The site on this bacterial HicA family toxin, part of a type II toxin-antitoxin system, poses a mixed chemical problem. A binder must cover small helical side chains and nonpolar loop residues while accommodating nearby charges and exposed backbone. The structures here are computed, so every effect on binding is a prediction, not a measurement.

Target: MKAADVITSLEGAGWVEVRQAGSHKQFKHPTNPNVVTVPVHGSRDLPIGTLKSIERKSGLTLRP

Starting nanobody, numbered sequentially: EVQLVESGGGLVKPGGSLRLSCAASGFPLRSYIMAWFRQAPGKEREFVSAIVSSDLKVYARSVKGRFTISRDNAKNSLYLQMNSLRAEDTAVYYCAARERDREGRFAAEYKYWGQGTLVTVSS

The two are predicted to dock like this:
């Protein structure tokens, strides 16, 4: 799953990018206290471990 | 003019099923990110599910495996199939549509909202 698709999904669920540090984008949500970080390395798929961490912190299921 | 109209809510027993519909008019539904939200009494509105693309559907963890989002482009309609309903699913369910962000800098807010349809899950 590509970083762009993950970011679009987070935004669709109400997450807002609040910071970018290098290749990493940070997202916050008004009712979730976690900060979700998405590494953006071109068009490569996110590692499965990174995707699972994003899902855990966001409370979303992002896989097809 | 743009309108979203939800229907299909009602009273159902735990373990039951309902299918919500959202009829869109004034825009082609496939050109938007379409989502369902819900709001239980005394709680903030929460995300339920979205169709981001034909191949990408997003679900809140609390509804994974029980709810299925879909759309019918010919009918310009969005659906939410809700199975294995629980009392905690009791809420007003809203259909929402989001444009892609201007300039790509911030997440777009959902601009269009339906009136909501009430789902009550009770014995």
């Amino acid at each position: 799953m590509k970083a762009a698709d993950v970011i679009t999904s987070l935004e669709g669920a109400g997450w807002v990018e609040v910071r970018q540090a290098g290749s990493h984008k940070q997202f916050k949500h008004p009712t979730n206290p976690n900060v979700v970080t998405v590494p953006v390395h071109g068009s490569r798929d996110l590692p499965i471990g990174t995707l699972k961490s994003i899902e855990r912190k966001s409370g979303l299921t992002l896989r097809p | 003019e743009v309108q979203l109209v939800e229907s299909g809510g009602g009273l159902v027993k735990p373990g039951g099923s309902l299918r919500l519909s959202c009829a869109a008019s004034g825009f082609p539904l496939r050109s938007y990110i379409m989502a369902w939200f819900r709001q239980a009494p005394g709680k903030e509105r929460e995300f339920v599910s979205a169709i981001v693309s034909s191949d990408l559907k997003v679900y809140a963890r609390s509804v994974k495996g029980r709810f299925t989002i879909s759309r019918d482009n010919a009918k310009n309609s969005l659906y939410l199939q809700m199975n294995s309903l629980r009392a905690e699913d009791t809420a007003v369910y809203y259909c929402a549509a989001r444009e892609r962000d201007r300039e790509g800098r911030f997440a777009a807010e959902y601009k269009y909202w339906g009136q909501g349809t009430l789902v009550t899950v009770s014995s």

Each round mutates the best design so far, and its mutations are kept only if predicted binding improves.

## Round 1: Ile33 and Tyr110

With histidine in place of Ile33 and asparagine in place of Tyr110, predicted binding goes down. In CDR1, Ile33 only grazes target Thr8, whereas Tyr110 in CDR3 lies against target Gly12 and hydrogen-bonds to its backbone. The variant has no reliable pose, but asparagine may be too short to replace the ring.

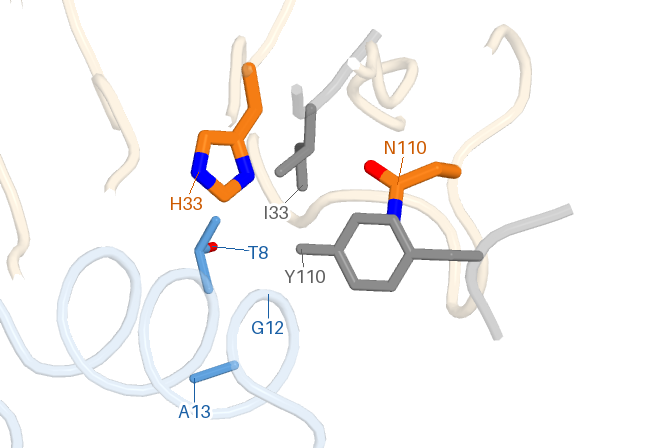
His33 and Asn110 near target Thr8, Gly12 and Ala13, with old side chains gray, new ones orange and target residues blue. Dashes in these pictures mark polar contacts in a single prediction; a bond that most other predictions lack is treated as absent in the text.

## Round 2: Leu56 and Val58

Phenylalanine in place of Leu56 and isoleucine in place of Val58 leave the modelled hold looser. In CDR2, Leu56 touches target Met1 and Asp5, and Val58 sits against target Ser9, Leu60 and Leu62. The new contacts are uncertain, though extra bulk could crowd this patch.

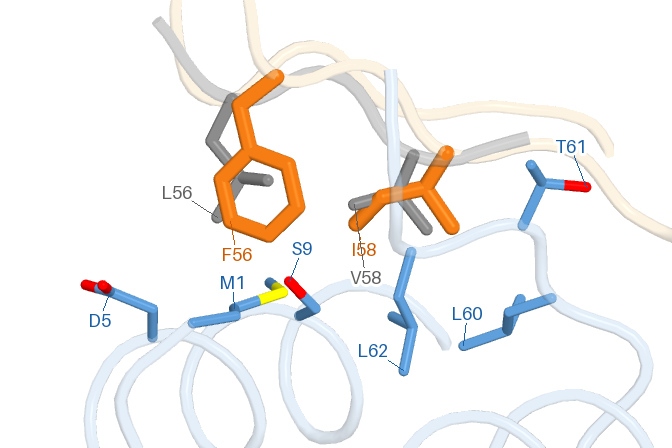
Phe56 and Ile58 near target Met1, Asp5, Ser9 and Leu60.

## Round 3: Val52 and Val58

With glutamate in place of Val52 and threonine in place of Val58, we expect weaker binding. Both CDR2 valines rest on target Ser9, and Val52 also meets target Thr8. No clear pose emerges, perhaps because burying a charge against the helix is costly.

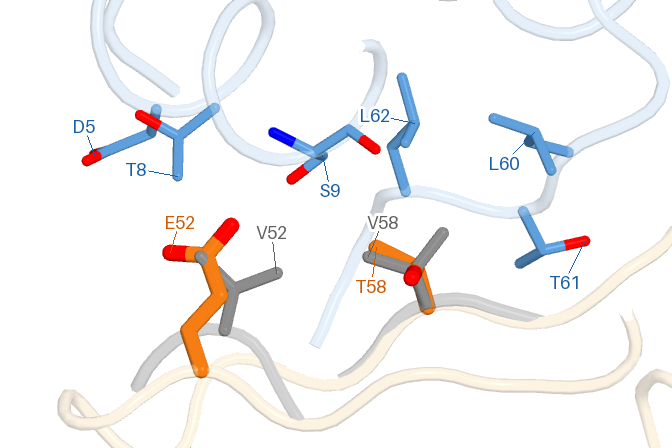
Glu52 and Thr58 overlaid on the earlier pose, near target Thr8, Ser9 and Leu60.

## Round 4: Val52 and Ala107

With serine in place of Val52 and asparagine in place of Ala107, predicted affinity is lower. Ala107 in CDR3 only brushes target Glu11 and Val16. The variant cannot be placed reliably, but serine may sacrifice valine's packing on the target helix.

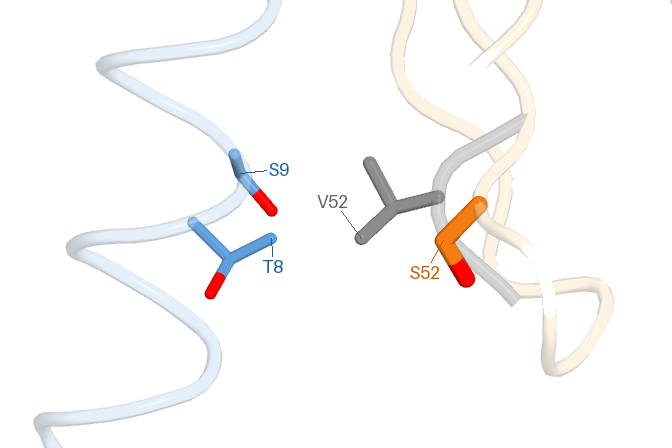
Ser52 overlaid on the earlier pose, near target Thr8 and Ser9.

## Round 5: Ser31 and Val52

With aspartate in place of Ser31 and serine in place of Val52, computed binding drops. Ser31 in CDR1 has no lasting contact, and the variant's placement is unclear. Two losses sharing Ser52 cast suspicion on it without isolating it.

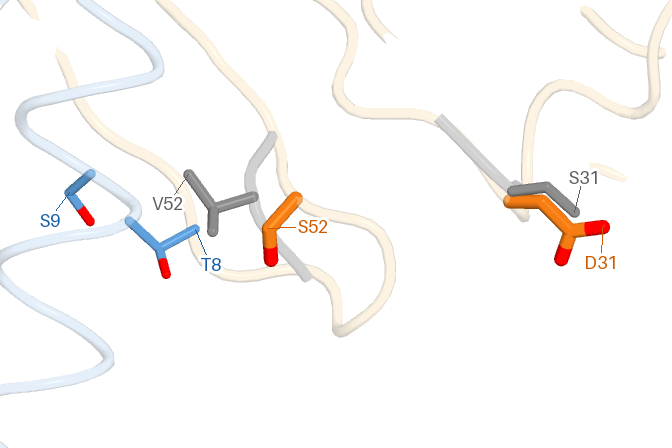
Asp31 and Ser52 overlaid on the earlier pose, with target Thr8 and Ser9.

## Round 6: Arg98 and Tyr110

Isoleucine in place of Arg98 and histidine in place of Tyr110 loosen the predicted hold. Arg98 in CDR3 forms a salt bridge with target Glu11, which isoleucine cannot make. Histidine may also cover target Gly12 less well, although the new geometry is unresolved.

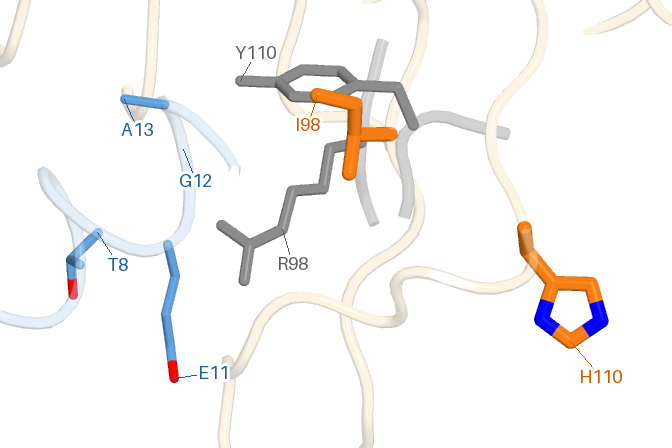
Ile98 and His110 near target Glu11 and Gly12.

## Round 7: Arg98 and Arg100

With tryptophan in place of Arg98 and histidine in place of Arg100, binding is expected to be weaker. Arg100 in CDR3 has no regular target partner. No dependable pose results, and losing the charge beside target Glu11 is one plausible cause.

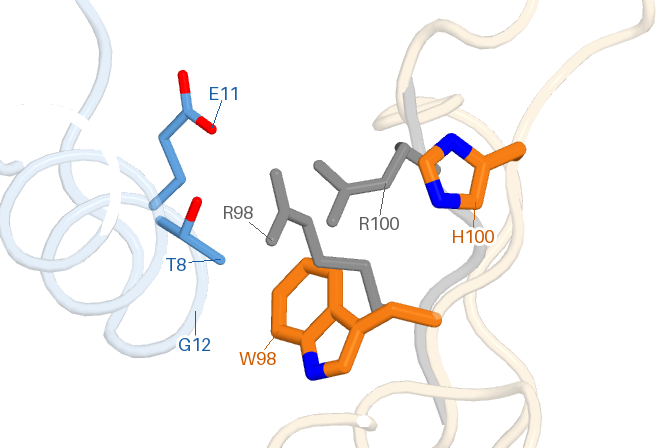
Trp98 and His100 overlaid on the earlier pose, with target Glu11 and Gly12.

## Round 8: Val52 and Asp55

With threonine in place of Val52 and glycine in place of Asp55, modelled affinity is lower. Asp55 only skims target Pro64, and the new contacts are uncertain. Threonine's hydroxyl may suit the helix contact poorly, or glycine may make CDR2 too flexible.

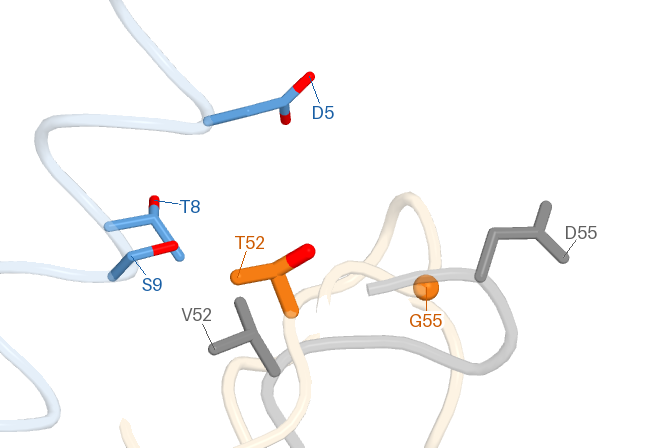
Thr52 and Gly55 with target Asp5, Thr8 and Ser9.

## Round 9: Asp55 and Phe106

With glycine in place of Asp55 and tyrosine in place of Phe106, predicted binding falls. Like Asp55, Phe106 in CDR3 makes only marginal contact, in its case with target Val16 and Glu17. The variant has no clear pose, and the contacts do not explain the loss.

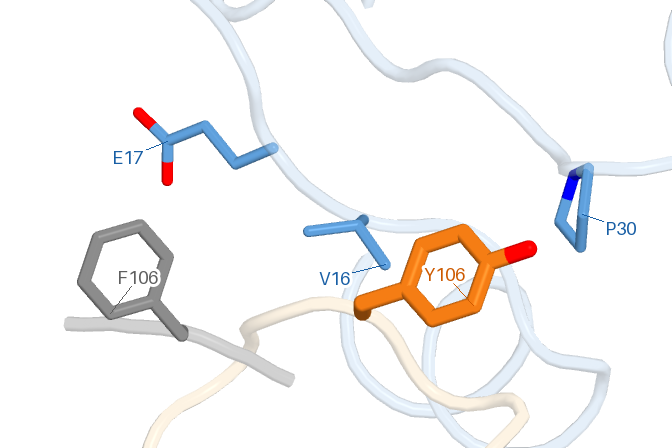
Tyr106 overlaid on the earlier pose, near target Val16, Glu17 and Pro30.

## Round 10: Leu56 and Val58

Lysine in place of Leu56 and threonine in place of Val58 leave the computed hold looser than that of the starting design, still the best so far. Both add polarity where CDR2 meets target Met1, Leu60 and Leu62. The pose is unreliable, but any attraction between lysine and target Asp5 seems insufficient.

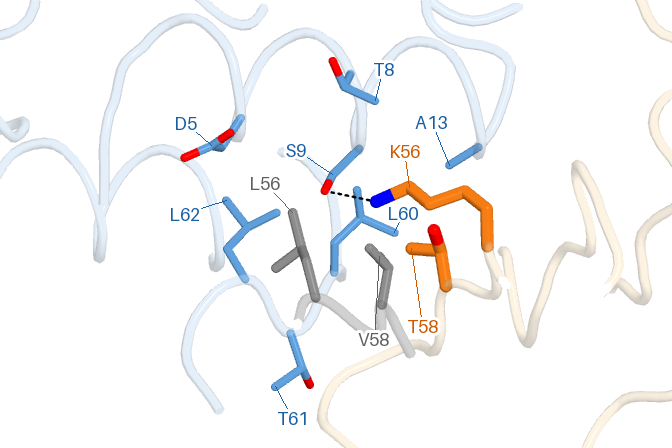
Lys56 and Thr58 near target Asp5, Ser9 and Leu60.

## Round 11: Ile33 and Phe106

With methionine in place of Ile33 and tyrosine in place of Phe106, we expect much stronger binding, and both mutations are kept. Met33 reaches target Gly12, where a flexible chain can plausibly settle close to the helix. Tyr106 lightly touches target Thr8 instead of Val16 and Glu17.

The gain comes even though Leu56 loses target Met1 and Arg98 loses its salt bridge. Tyr106 also appears in round 9, which hints that Met33 matters, but neither is tested alone.

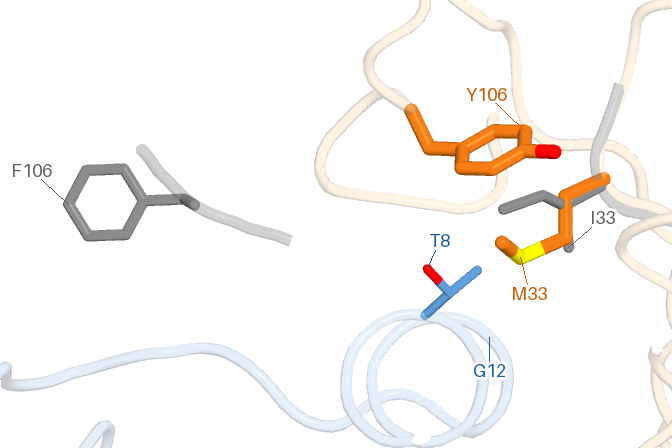
Met33 and Tyr106 near target Thr8 and Gly12, with the old binder overlaid on the new pose.

## Round 12: Leu56 and Ala107

With isoleucine in place of Leu56 and proline in place of Ala107, predicted affinity is far below that of the new best design. Leu56 rests on target Asp5, while Ala107 has no persistent contact. The pose is unresolved, and either altered branching or proline's rigidity could distort a loop.

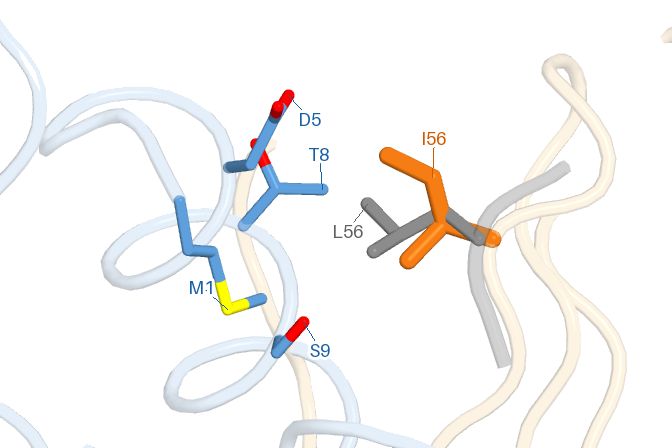
Ile56 overlaid on the earlier pose, near target Asp5 and Thr8.

## Round 13: Arg98 and Glu103

With lysine in place of Arg98 and glycine in place of Glu103, computed binding drops sharply. Arg98 now hydrogen-bonds to the backbone of target Glu11, and Glu103 has no stable target partner. The variant cannot be placed with confidence, possibly because glycine loosens CDR3.

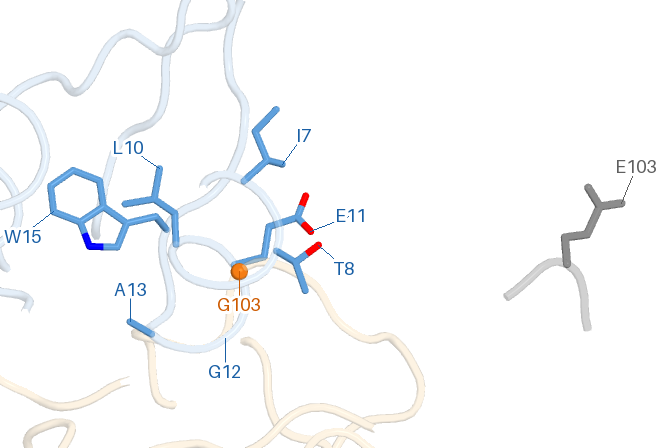
Gly103 overlaid on the earlier pose, with target Ile7, Glu11 and Trp15.

## Round 14: Val58 and Arg98

Threonine in place of Val58 and lysine in place of Arg98 make the predicted hold much tighter, and both are kept. Thr58 retains packing against target Ser9 and Leu60, loses target Leu62, and adds a hydrogen bond to Ser9 that valine's side chain cannot form. Lys98 preserves the bond to the backbone of target Glu11.

Elsewhere, binder Met33, Phe47 and Arg105 gain packing against target Thr8, Gly12 and Ile7, respectively, while Val52 loses target Thr8. Both mutations appear in earlier losses, so their value probably depends on the surrounding sequence.

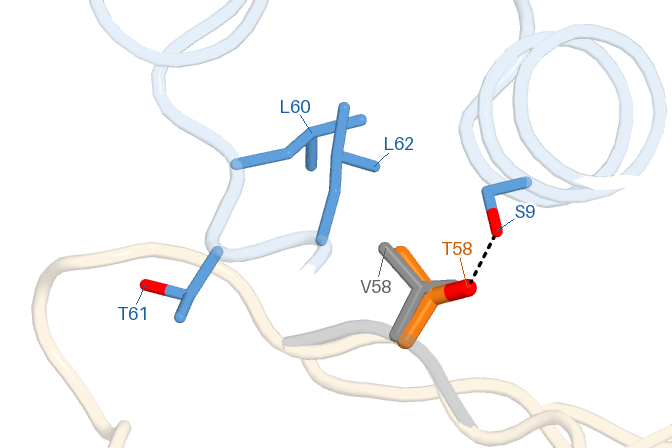
Thr58 near target Ser9, Leu60 and Leu62.

## Round 15: Arg105 and Tyr110

With leucine in place of Arg105 and asparagine in place of Tyr110, we expect far weaker binding than for the best design so far. Arg105 in CDR3 lies against target Ile7 and forms salt bridges with target Glu11 and Glu17, despite the target's nearby Lys25. No reliable pose remains. Leucine cannot pair with these acids, and asparagine may uncover target Gly12.

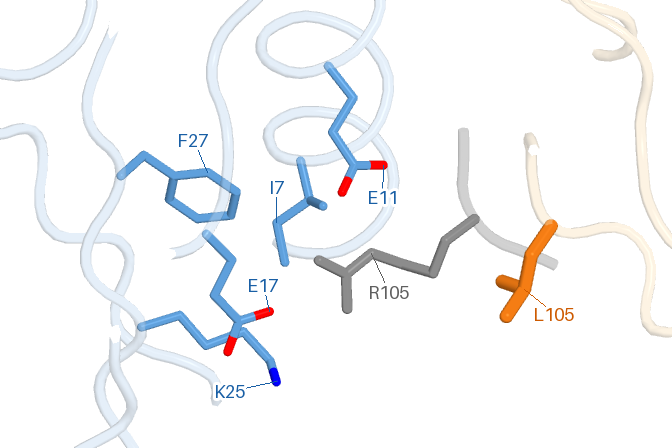
Leu105 overlaid on the earlier pose, near target Ile7, Glu11 and Glu17.

## Round 16: Tyr59 and Arg105

With glutamate in place of Tyr59 and lysine in place of Arg105, modelled affinity is much lower. Glu59 in CDR2 keeps the backbone hydrogen bond with target Thr61 and adds packing there, but Lys105 holds none of arginine's contacts. Tyr106 also loses a backbone hydrogen bond to target Glu11, though Val52 regains target Thr8. Charge alone seems insufficient at binder position 105, where arginine's broad tip may be needed to span both glutamates.

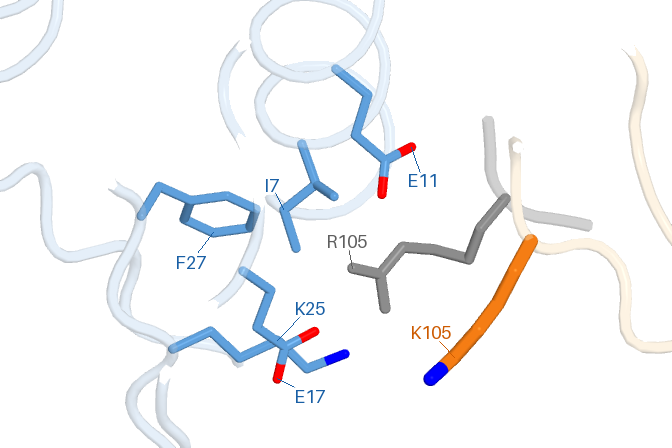
Lys105 with target Ile7, Glu11, Glu17 and Lys25.

## What the target favors

The best design overall comes from round 14. It carries Met33, Thr58, Lys98 and Tyr106, and is predicted to bind far better than the start, with a confidently modelled interface.

Final nanobody: EVQLVESGGGLVKPGGSLRLSCAASGFPLRSYMMAWFRQAPGKEREFVSAIVSSDLKTYARSVKGRFTISRDNAKNSLYLQMNSLRAEDTAVYYCAAKERDREGRYAAEYKYWGQGTLVTVSS

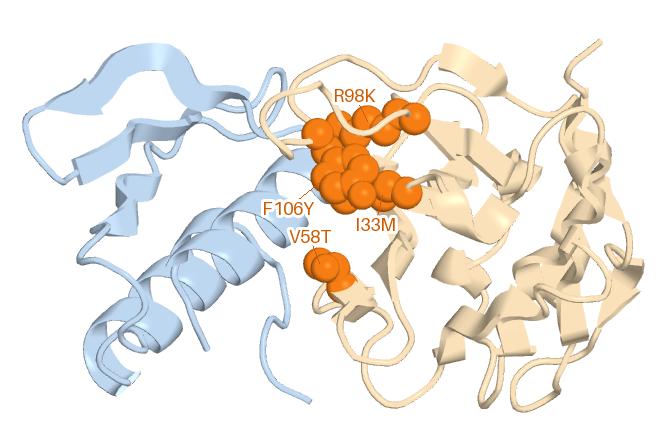
The final complex, with the target pale blue, the binder pale orange and mutated side chains as orange spheres.

The predictions favor covering the target helix around Thr8 and Gly12 with flexible nonpolar or aromatic side chains, here binder Met33, Phe47, Tyr106 and Tyr110, with Leu56 beside target Asp5. They favor a small hydroxyl-bearing residue at binder position 58 for target Ser9, a long hydrogen-bond donor at 98, and arginine at 105 for target Glu11 and Glu17. Binder Tyr59 and Arg61 pair backbone to backbone with target Thr61 and Gly59.

Because all mutations come in pairs, the cautions are tentative. The predictions disfavor polar replacements for binder Val52, substitutes for Leu56 or Arg105, smaller residues at 110, and glycine or proline at the loop positions tried.